# Designing a minibinder against a PKD domain

The starting design was a 75-residue minibinder, with a β-sheet and a helix, set against a PKD domain-containing protein from unclassified Acidobacteriota.

Target sequence, possibly a single domain of the protein: MVPTPTWTPTPTPTPTRTATPSILTASFAVSSAAPYVGGAVQFTDTSAGVPRSWQWTFGDGASSTDRNPTHAYALRGAYTVTLRVGNATTTSQAIRTITVGARARRHLRRR

Starting binder sequence: SSIMTKTFEGETFTLEREGNRVYVYDENGKEVFYFEIINKPDGQMTISMEVKDPKYKDRAEDLFLLISRVLYLNQ

Structure prediction before any mutation:
Amino acid sequence: MVPTPTWTPTPTPTPTRTATPSILTASFAVSSAAPYVGGAVQFTDTSAGVPRSWQWTFGDGASSTDRNPTHAYALRGAYTVTLRVGNATTTSQAIRTITVGARARRHLRRR
Amino acid sequence: SSIMTKTFEGETFTLEREGNRVYVYDENGKEVFYFEIINKPDGQMTISMEVKDPKYKDRAEDLFLLISRVLYLNQ
């Protein structure tokens, strides 16, 4: 006997929903989570999977499509950094906060 | 698990969350997206989406951002 279809709003999950190696998981490392104003920060893609694209936003209005960009902040503050990676069927985004401190005067020696 | 219904740009989706996994269904109950949520000890948060229905391929990035915002708010 086949059950009568119901109007239930709750769908039955597909059996066997195992993760596949092709699912992207965005991840990145930063050379400093607390840089000074003007200090370059290395952002490094550590994503799992095989990304075909990279889109960075640094929280100060700047962006990059480089895989491993370098960026320096002009103003102190807290910035939300995002990395979004993608391929044909998968999009993933990682977020993290960078806190930029006031410029260190010892690093601005005149010559 | 938890279930919620959200409308984006006139389209209604059912989101079913089971721990760190979220299944997204259209109005007919067809699975259209699958999300995973990962929180790392260093405070980095990752959301991943797979497009299950090619109908949404051209809108995938916009819907990813809209749905991800809901998931951030309901973590």

All structures and binding outcomes described here were predicted by computation, not measured.

The binder's fifth strand lay antiparallel along the edge of a target sheet. Binder M45, I47, M49 and V51 made backbone hydrogen bonds with target I95, Q93, T91 and T89, respectively. Side chains from the fourth and fifth strands reached the target segment from I23 to F28, while the helix placed F64 and Y72 against the target's sheet. Binder D42 and E18 formed salt bridges with target R96 and R17, respectively.

Each variant was made from the best design so far, called the incumbent, and compared with it. An edit was carried forward only if its variant became the incumbent.

## The helix and the rim of the sheet

A60K, in the binder's helix, left predicted binding about the same. Alanine had made no consistent contact, whereas the longer lysine reached target T91. Binder M49 also packed against T91, and binder E50 against target T90, but the backbone bond between binder V51 and target T89 disappeared. These gains and losses may have cancelled, and the edit was not kept.

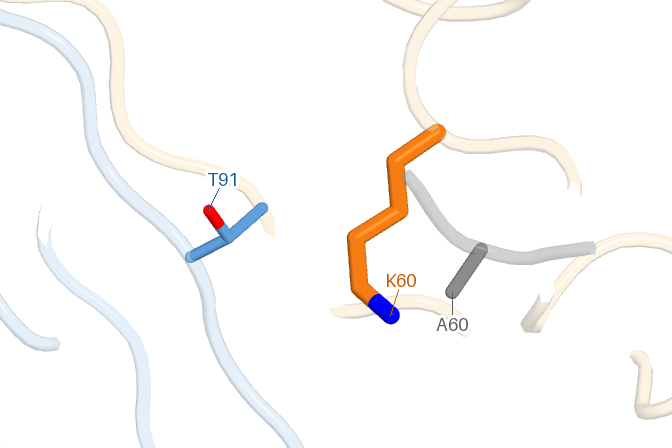
The binder edit A60K beside target T91, with the old side chain in gray, the new one in orange and target residues in blue. These views use one predicted model apiece and draw its polar contacts as dashes; the text counts only contacts that most of the models share.

With F64Y, also in the helix, the modelled interface deteriorated. Phenylalanine had rested on a patch formed by target R84, T91, S92 and Q93, but tyrosine kept no stable contact with the target. The two differ only by a hydroxyl group, which takes up space and is costly to bury without a hydrogen-bond partner. The patch may have had no room or no partner for it.

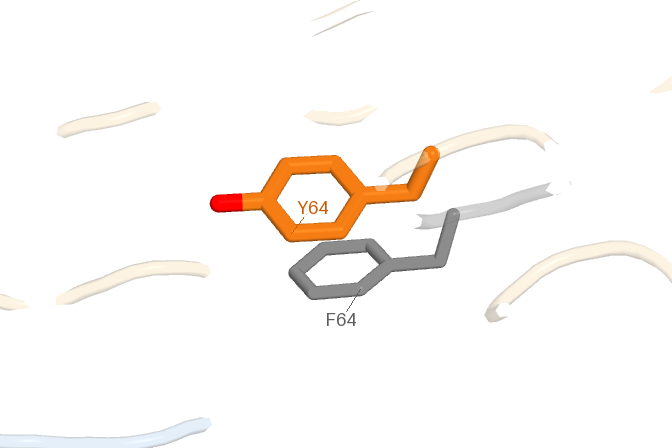
F64Y, with the old binder laid onto the new pose and no target residue near enough to be drawn.

The K40F variant was predicted to bind more weakly. From the binder's fourth strand, lysine had donated a hydrogen bond to target S27. Phenylalanine cannot make that bond and found no lasting contact in its place, and the binder shifted on the target. This suggested that the position needed a polar tip more than it needed hydrophobic bulk.

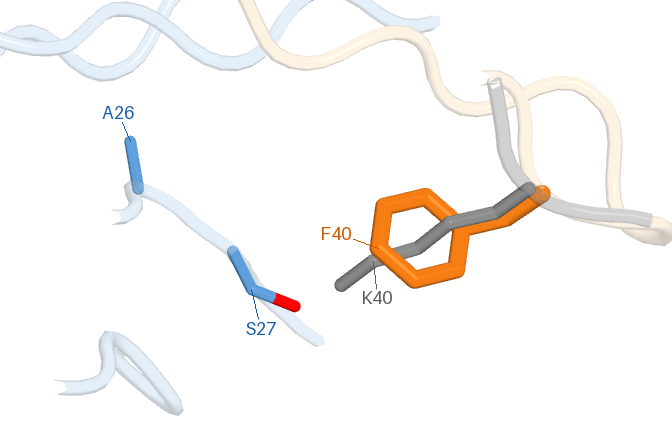
The binder edit K40F, shown with target A26 and S27.

I47V, in the middle of the pairing strand, was inferior by the score. Valine kept the same backbone hydrogen bonds to target S92 and Q93 that isoleucine had made, so the contacts did not explain the result. One possibility is that the extra carbon of isoleucine helped fill the space between the binder's strand and helix.

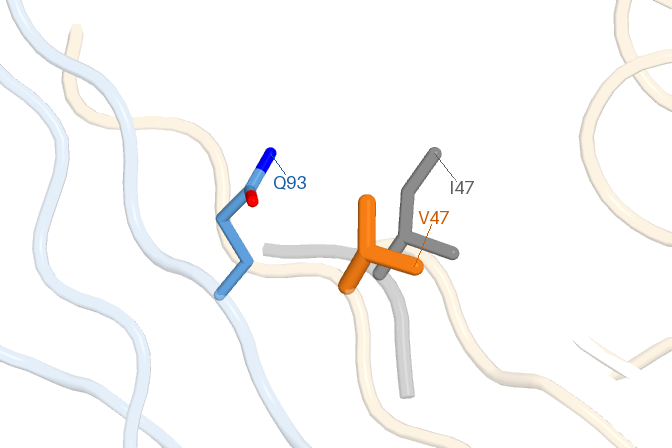
The binder edit I47V, shown with target Q93.

Predicted binding was stronger with Y72I, near the end of the helix. Tyrosine had packed against target I95, while isoleucine made no persistent contact with the target, so the gain could not be traced to any new interaction. The smaller side chain may have let the helix or the neighbouring strand settle more comfortably. This variant became the incumbent.

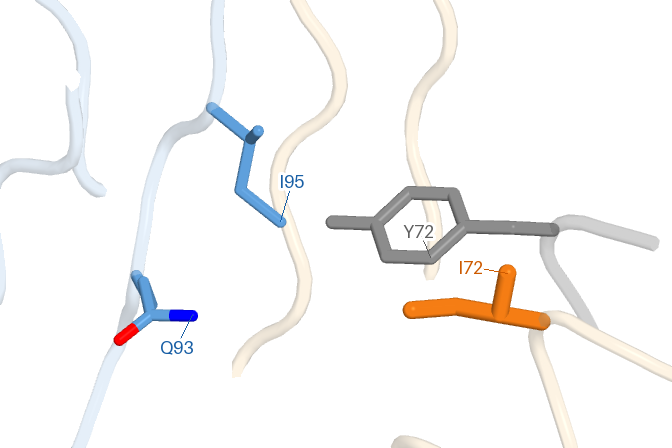
The binder edit Y72I, shown with target Q93 and I95.

## Along the pairing strand

T46S improved the modelled interface. Threonine had packed against target T25 and A26 and formed a hydrogen bond to the backbone of A26. Serine gave up the packing but kept the bond, and nearby binder S48 now packed against target S92. The hydroxyl therefore seemed to be the useful part, and removing the methyl group may have allowed a closer fit. The new incumbent carried Y72I/T46S.

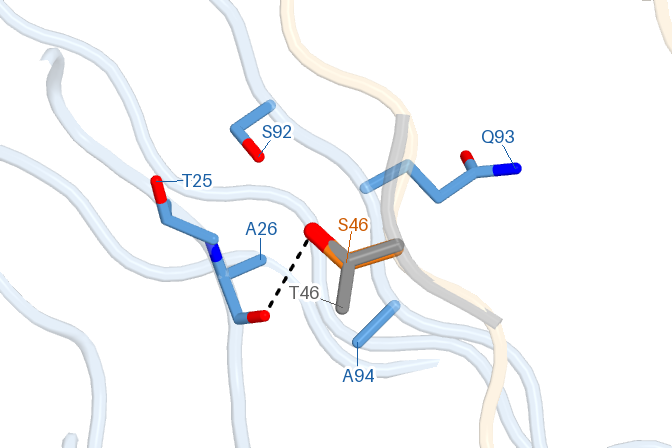
The binder edit T46S among target T25, A26, S92, Q93 and A94.

V51F, at the far end of the pairing strand, made predicted binding much weaker. Phenylalanine preserved the backbone bond to target T89 and added packing against T91. Elsewhere, binder E50 gained a hydrogen bond to target T90 and binder K57 reached target N87 and A88, while binder S48 lost its packing against target S92.

The added contacts did not account for so large a decline. A bulky ring in place of a compact, strand-favouring valine may have distorted this end of the binder, a reminder that touching more of the target need not mean fitting it better.

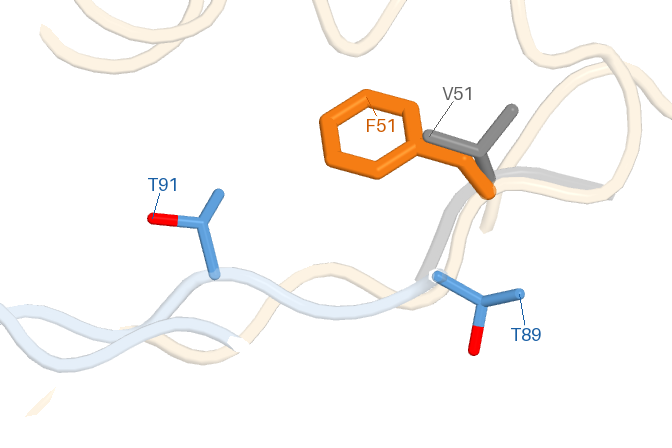
The binder edit V51F, shown with target T89 and T91.

The neighbouring edit E50A made no clear difference by the score. Glutamate had only grazed target I23, T89 and T90, and alanine was similarly loose against these residues and P21. Binder S46 gained a hydrogen bond to target S92 and binder M49 packed against target T91, while binder S48 lost its packing against S92. The acidic side chain appeared dispensable, but removing it brought no advantage, and the incumbent stayed.

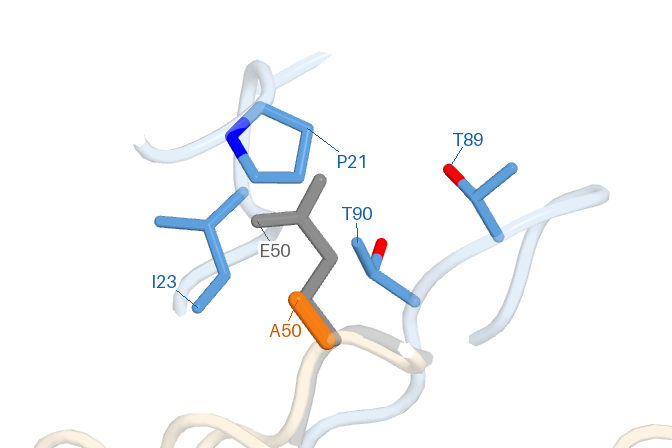
The binder edit E50A, shown with target P21, I23, T89 and T90.

Reversing the charge with E50K also left predicted binding essentially unchanged. Lysine packed against target I23 and T89, which glutamate had merely brushed, and binder E61 and F64 gained packing against target R84. The target residues around position 50 were uncharged, which may explain why the sign of the charge mattered so little. The edit was not kept.

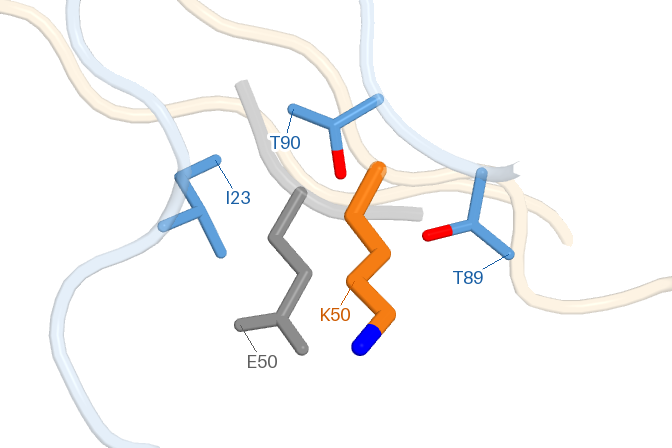
The binder edit E50K, shown with target I23, T89 and T90.

E50L was predicted to bind about as tightly as the incumbent. Leucine replaced the glancing contacts of glutamate with packing against target P21, I23 and T89. Binder S46 formed a hydrogen bond to target S92, and binder E61 and F64 again packed against target R84. With acidic, basic, small and hydrophobic residues all faring alike, position 50 looked like a tolerant site on the rim of the interface. Glutamate remained.

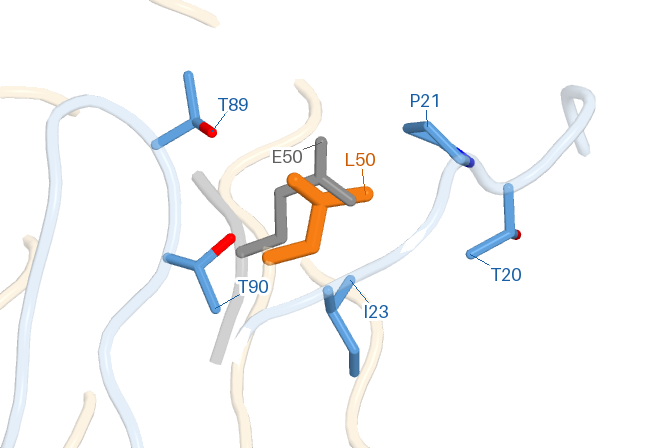
The binder edit E50L, shown with target T20, P21, I23, T89 and T90.

## Where the helix and strand met the target's sheet

The L65D variant, edited in the helix, was superior by the score. Leucine had packed against target R84, whereas aspartate formed a salt bridge with it. Binder E61 lost its own salt bridge to that arginine, binder F64 gained packing against it, and binder E50 packed against target I23.

The arginine had thus changed acidic partners. A short carboxylate at position 65 may have held it in a better place, beside the ring of F64. The edit was carried forward, giving an incumbent with Y72I/T46S/L65D.

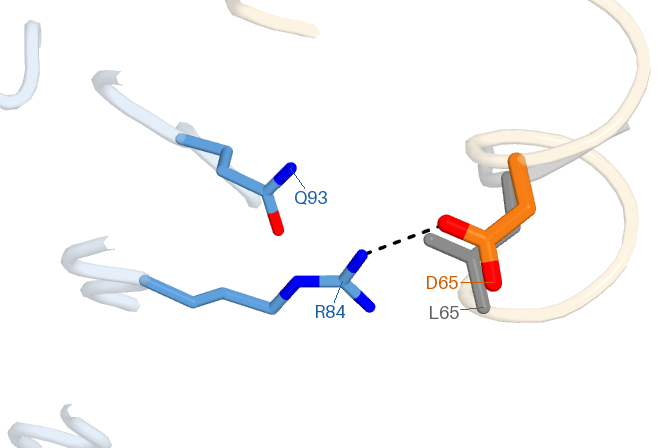
The binder edit L65D, shown with target R84 and Q93.

With F64W, the modelled interface deteriorated sharply. Tryptophan covered the same target residues as phenylalanine: R84, T91, S92 and Q93. The losses lay elsewhere, as binder E36 and E50 came off target I23 and binder S48 stopped packing against target S92. The larger ring may have wedged the two proteins apart. Together with the tyrosine result, this suggested a site that suited phenylalanine and tolerated little enlargement.

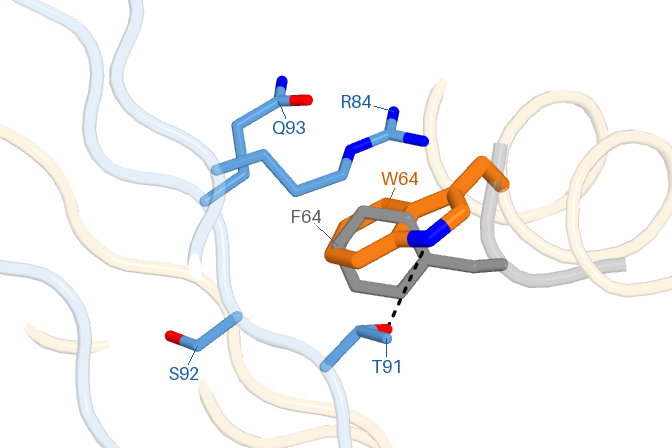
The binder edit F64W against target R84, T91, S92 and Q93.

I47Y was predicted to bind far more weakly. Tyrosine retained the backbone bonds to target S92 and Q93 and added packing against I95, but binder Y34, E36 and S48 all lost their packing against target I23. Accommodating the ring may have pulled the binder's sheet away from that loop. Since the smaller valine had also fallen short, the position appeared to need the particular size and shape of isoleucine.

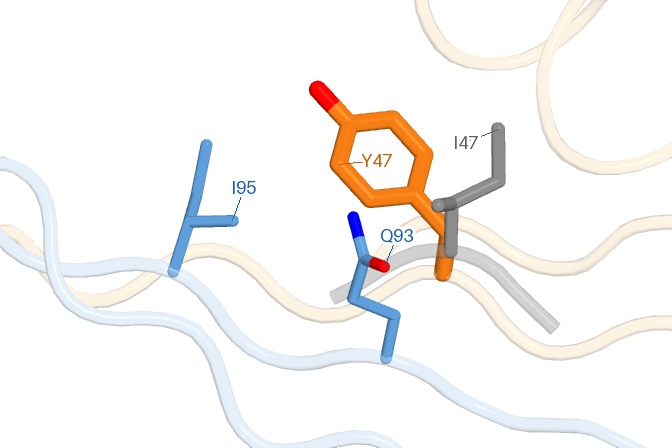
The binder edit I47Y, shown with target Q93 and I95.

## Around the target's I23 loop and R96

D42N, in the loop leading into the pairing strand, left the modelled interface about as good as before. Aspartate had both packed against target R96 and formed a salt bridge with it, and the neutral asparagine kept only the packing. Binder S48 also lost its packing against target S92. The salt bridge seemed to contribute little, perhaps because water competes well for charges at the edge of an interface. The incumbent kept its aspartate.

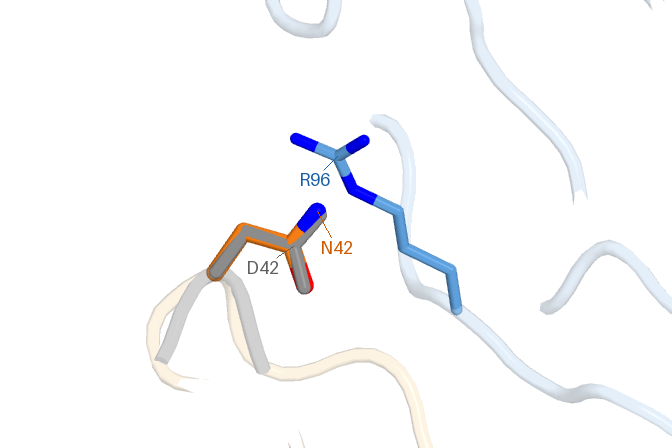
The binder edit D42N, shown with target R96.

Predicted binding weakened with S48G, in the pairing strand. Serine had bridged two parts of the target, making hydrogen bonds to the backbone of L24 and to S92 while packing against I23 and S92. Glycine only skimmed I23, T91 and S92, and a new hydrogen bond from binder S46 to target S92 did not make up the difference. The lost bridge was a likely cause, although the flexibility of glycine may also have loosened the strand.

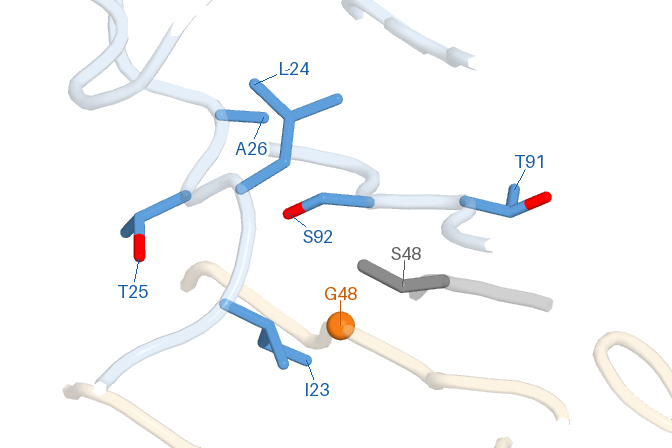
The binder edit S48G among target I23, L24, T25, A26, T91 and S92.

E36T, in the fourth strand, was inferior by the score. Glutamate had packed against target I23, whereas the shorter threonine made only slight contact with S22. Binder Y34, S48 and E50 lost their packing against I23 as well, and new hydrogen bonds between binder S1 and target T10 did not compensate. The length of glutamate may have helped hold together the cluster around I23.

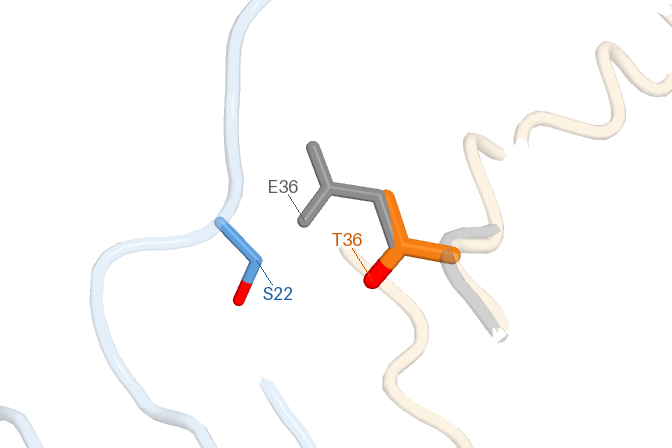
The binder edit E36T near target S22, with the old binder laid onto the new pose.

The Q44A variant, edited at the start of the pairing strand, was predicted to bind more weakly. Glutamine had made hydrogen bonds to target S27 and the backbone of F28, and had packed against F28, A94 and R96. Alanine did little more than graze I95. The binder shifted, with its D42 losing packing against target R96 and its E50 against target I23. Binder S2 and I3 picked up contacts with target W7, T8 and T10, but these apparently could not replace an anchor that combined reach with a polar amide.

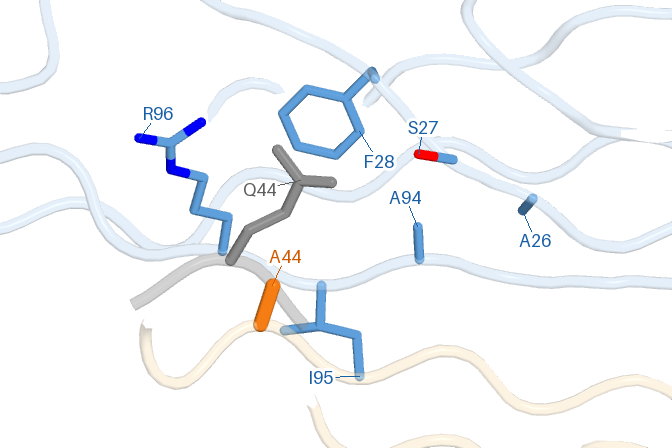
The binder edit Q44A, shown with target A26, S27, F28, A94, I95 and R96.

## The complex as a whole

The best design overall carried T46S/L65D/Y72I. It was far superior to the starting design by the score, and its interface was predicted with confidence.

Final binder sequence: SSIMTKTFEGETFTLEREGNRVYVYDENGKEVFYFEIINKPDGQMSISMEVKDPKYKDRAEDLFDLISRVLILNQ

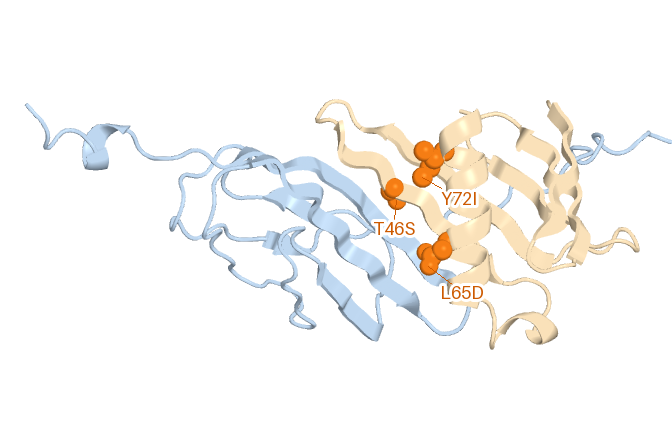
The whole final complex, with the target in pale blue, the binder in pale orange and the side chains that differ from the start as orange spheres.

## What the target wants from a binder

The predictions favored a binder strand paired with the target's edge from T89 to I95, through the backbones of binder M45, I47, M49 and V51. Isoleucine suited position 47 better than valine or tyrosine, and valine suited 51 much better than phenylalanine.

Toward the target segment from I23 to F28, the models preferred well-placed polar groups: lysine at binder position 40, glutamine at 44, and small serines at 46 and 48. They also favored packing around target I23, to which binder Y34 and the long side chain of E36 contributed. In the helix, they preferred phenylalanine at 64 against the target's sheet, aspartate at 65 paired with target R84, and isoleucine over tyrosine at 72. Position 50, the charge at 42 and the choice of alanine or lysine at 60 mattered little.

The changes to avoid, by these predictions, were bulkier aromatic side chains at 47, 51 and 64, the loss of polar anchors at 40, 44 and 48, and a shorter side chain at 36. Added contacts were a poor guide by themselves, and the designs that fared best kept both the strand pairing and the hold on the neighbouring target loop.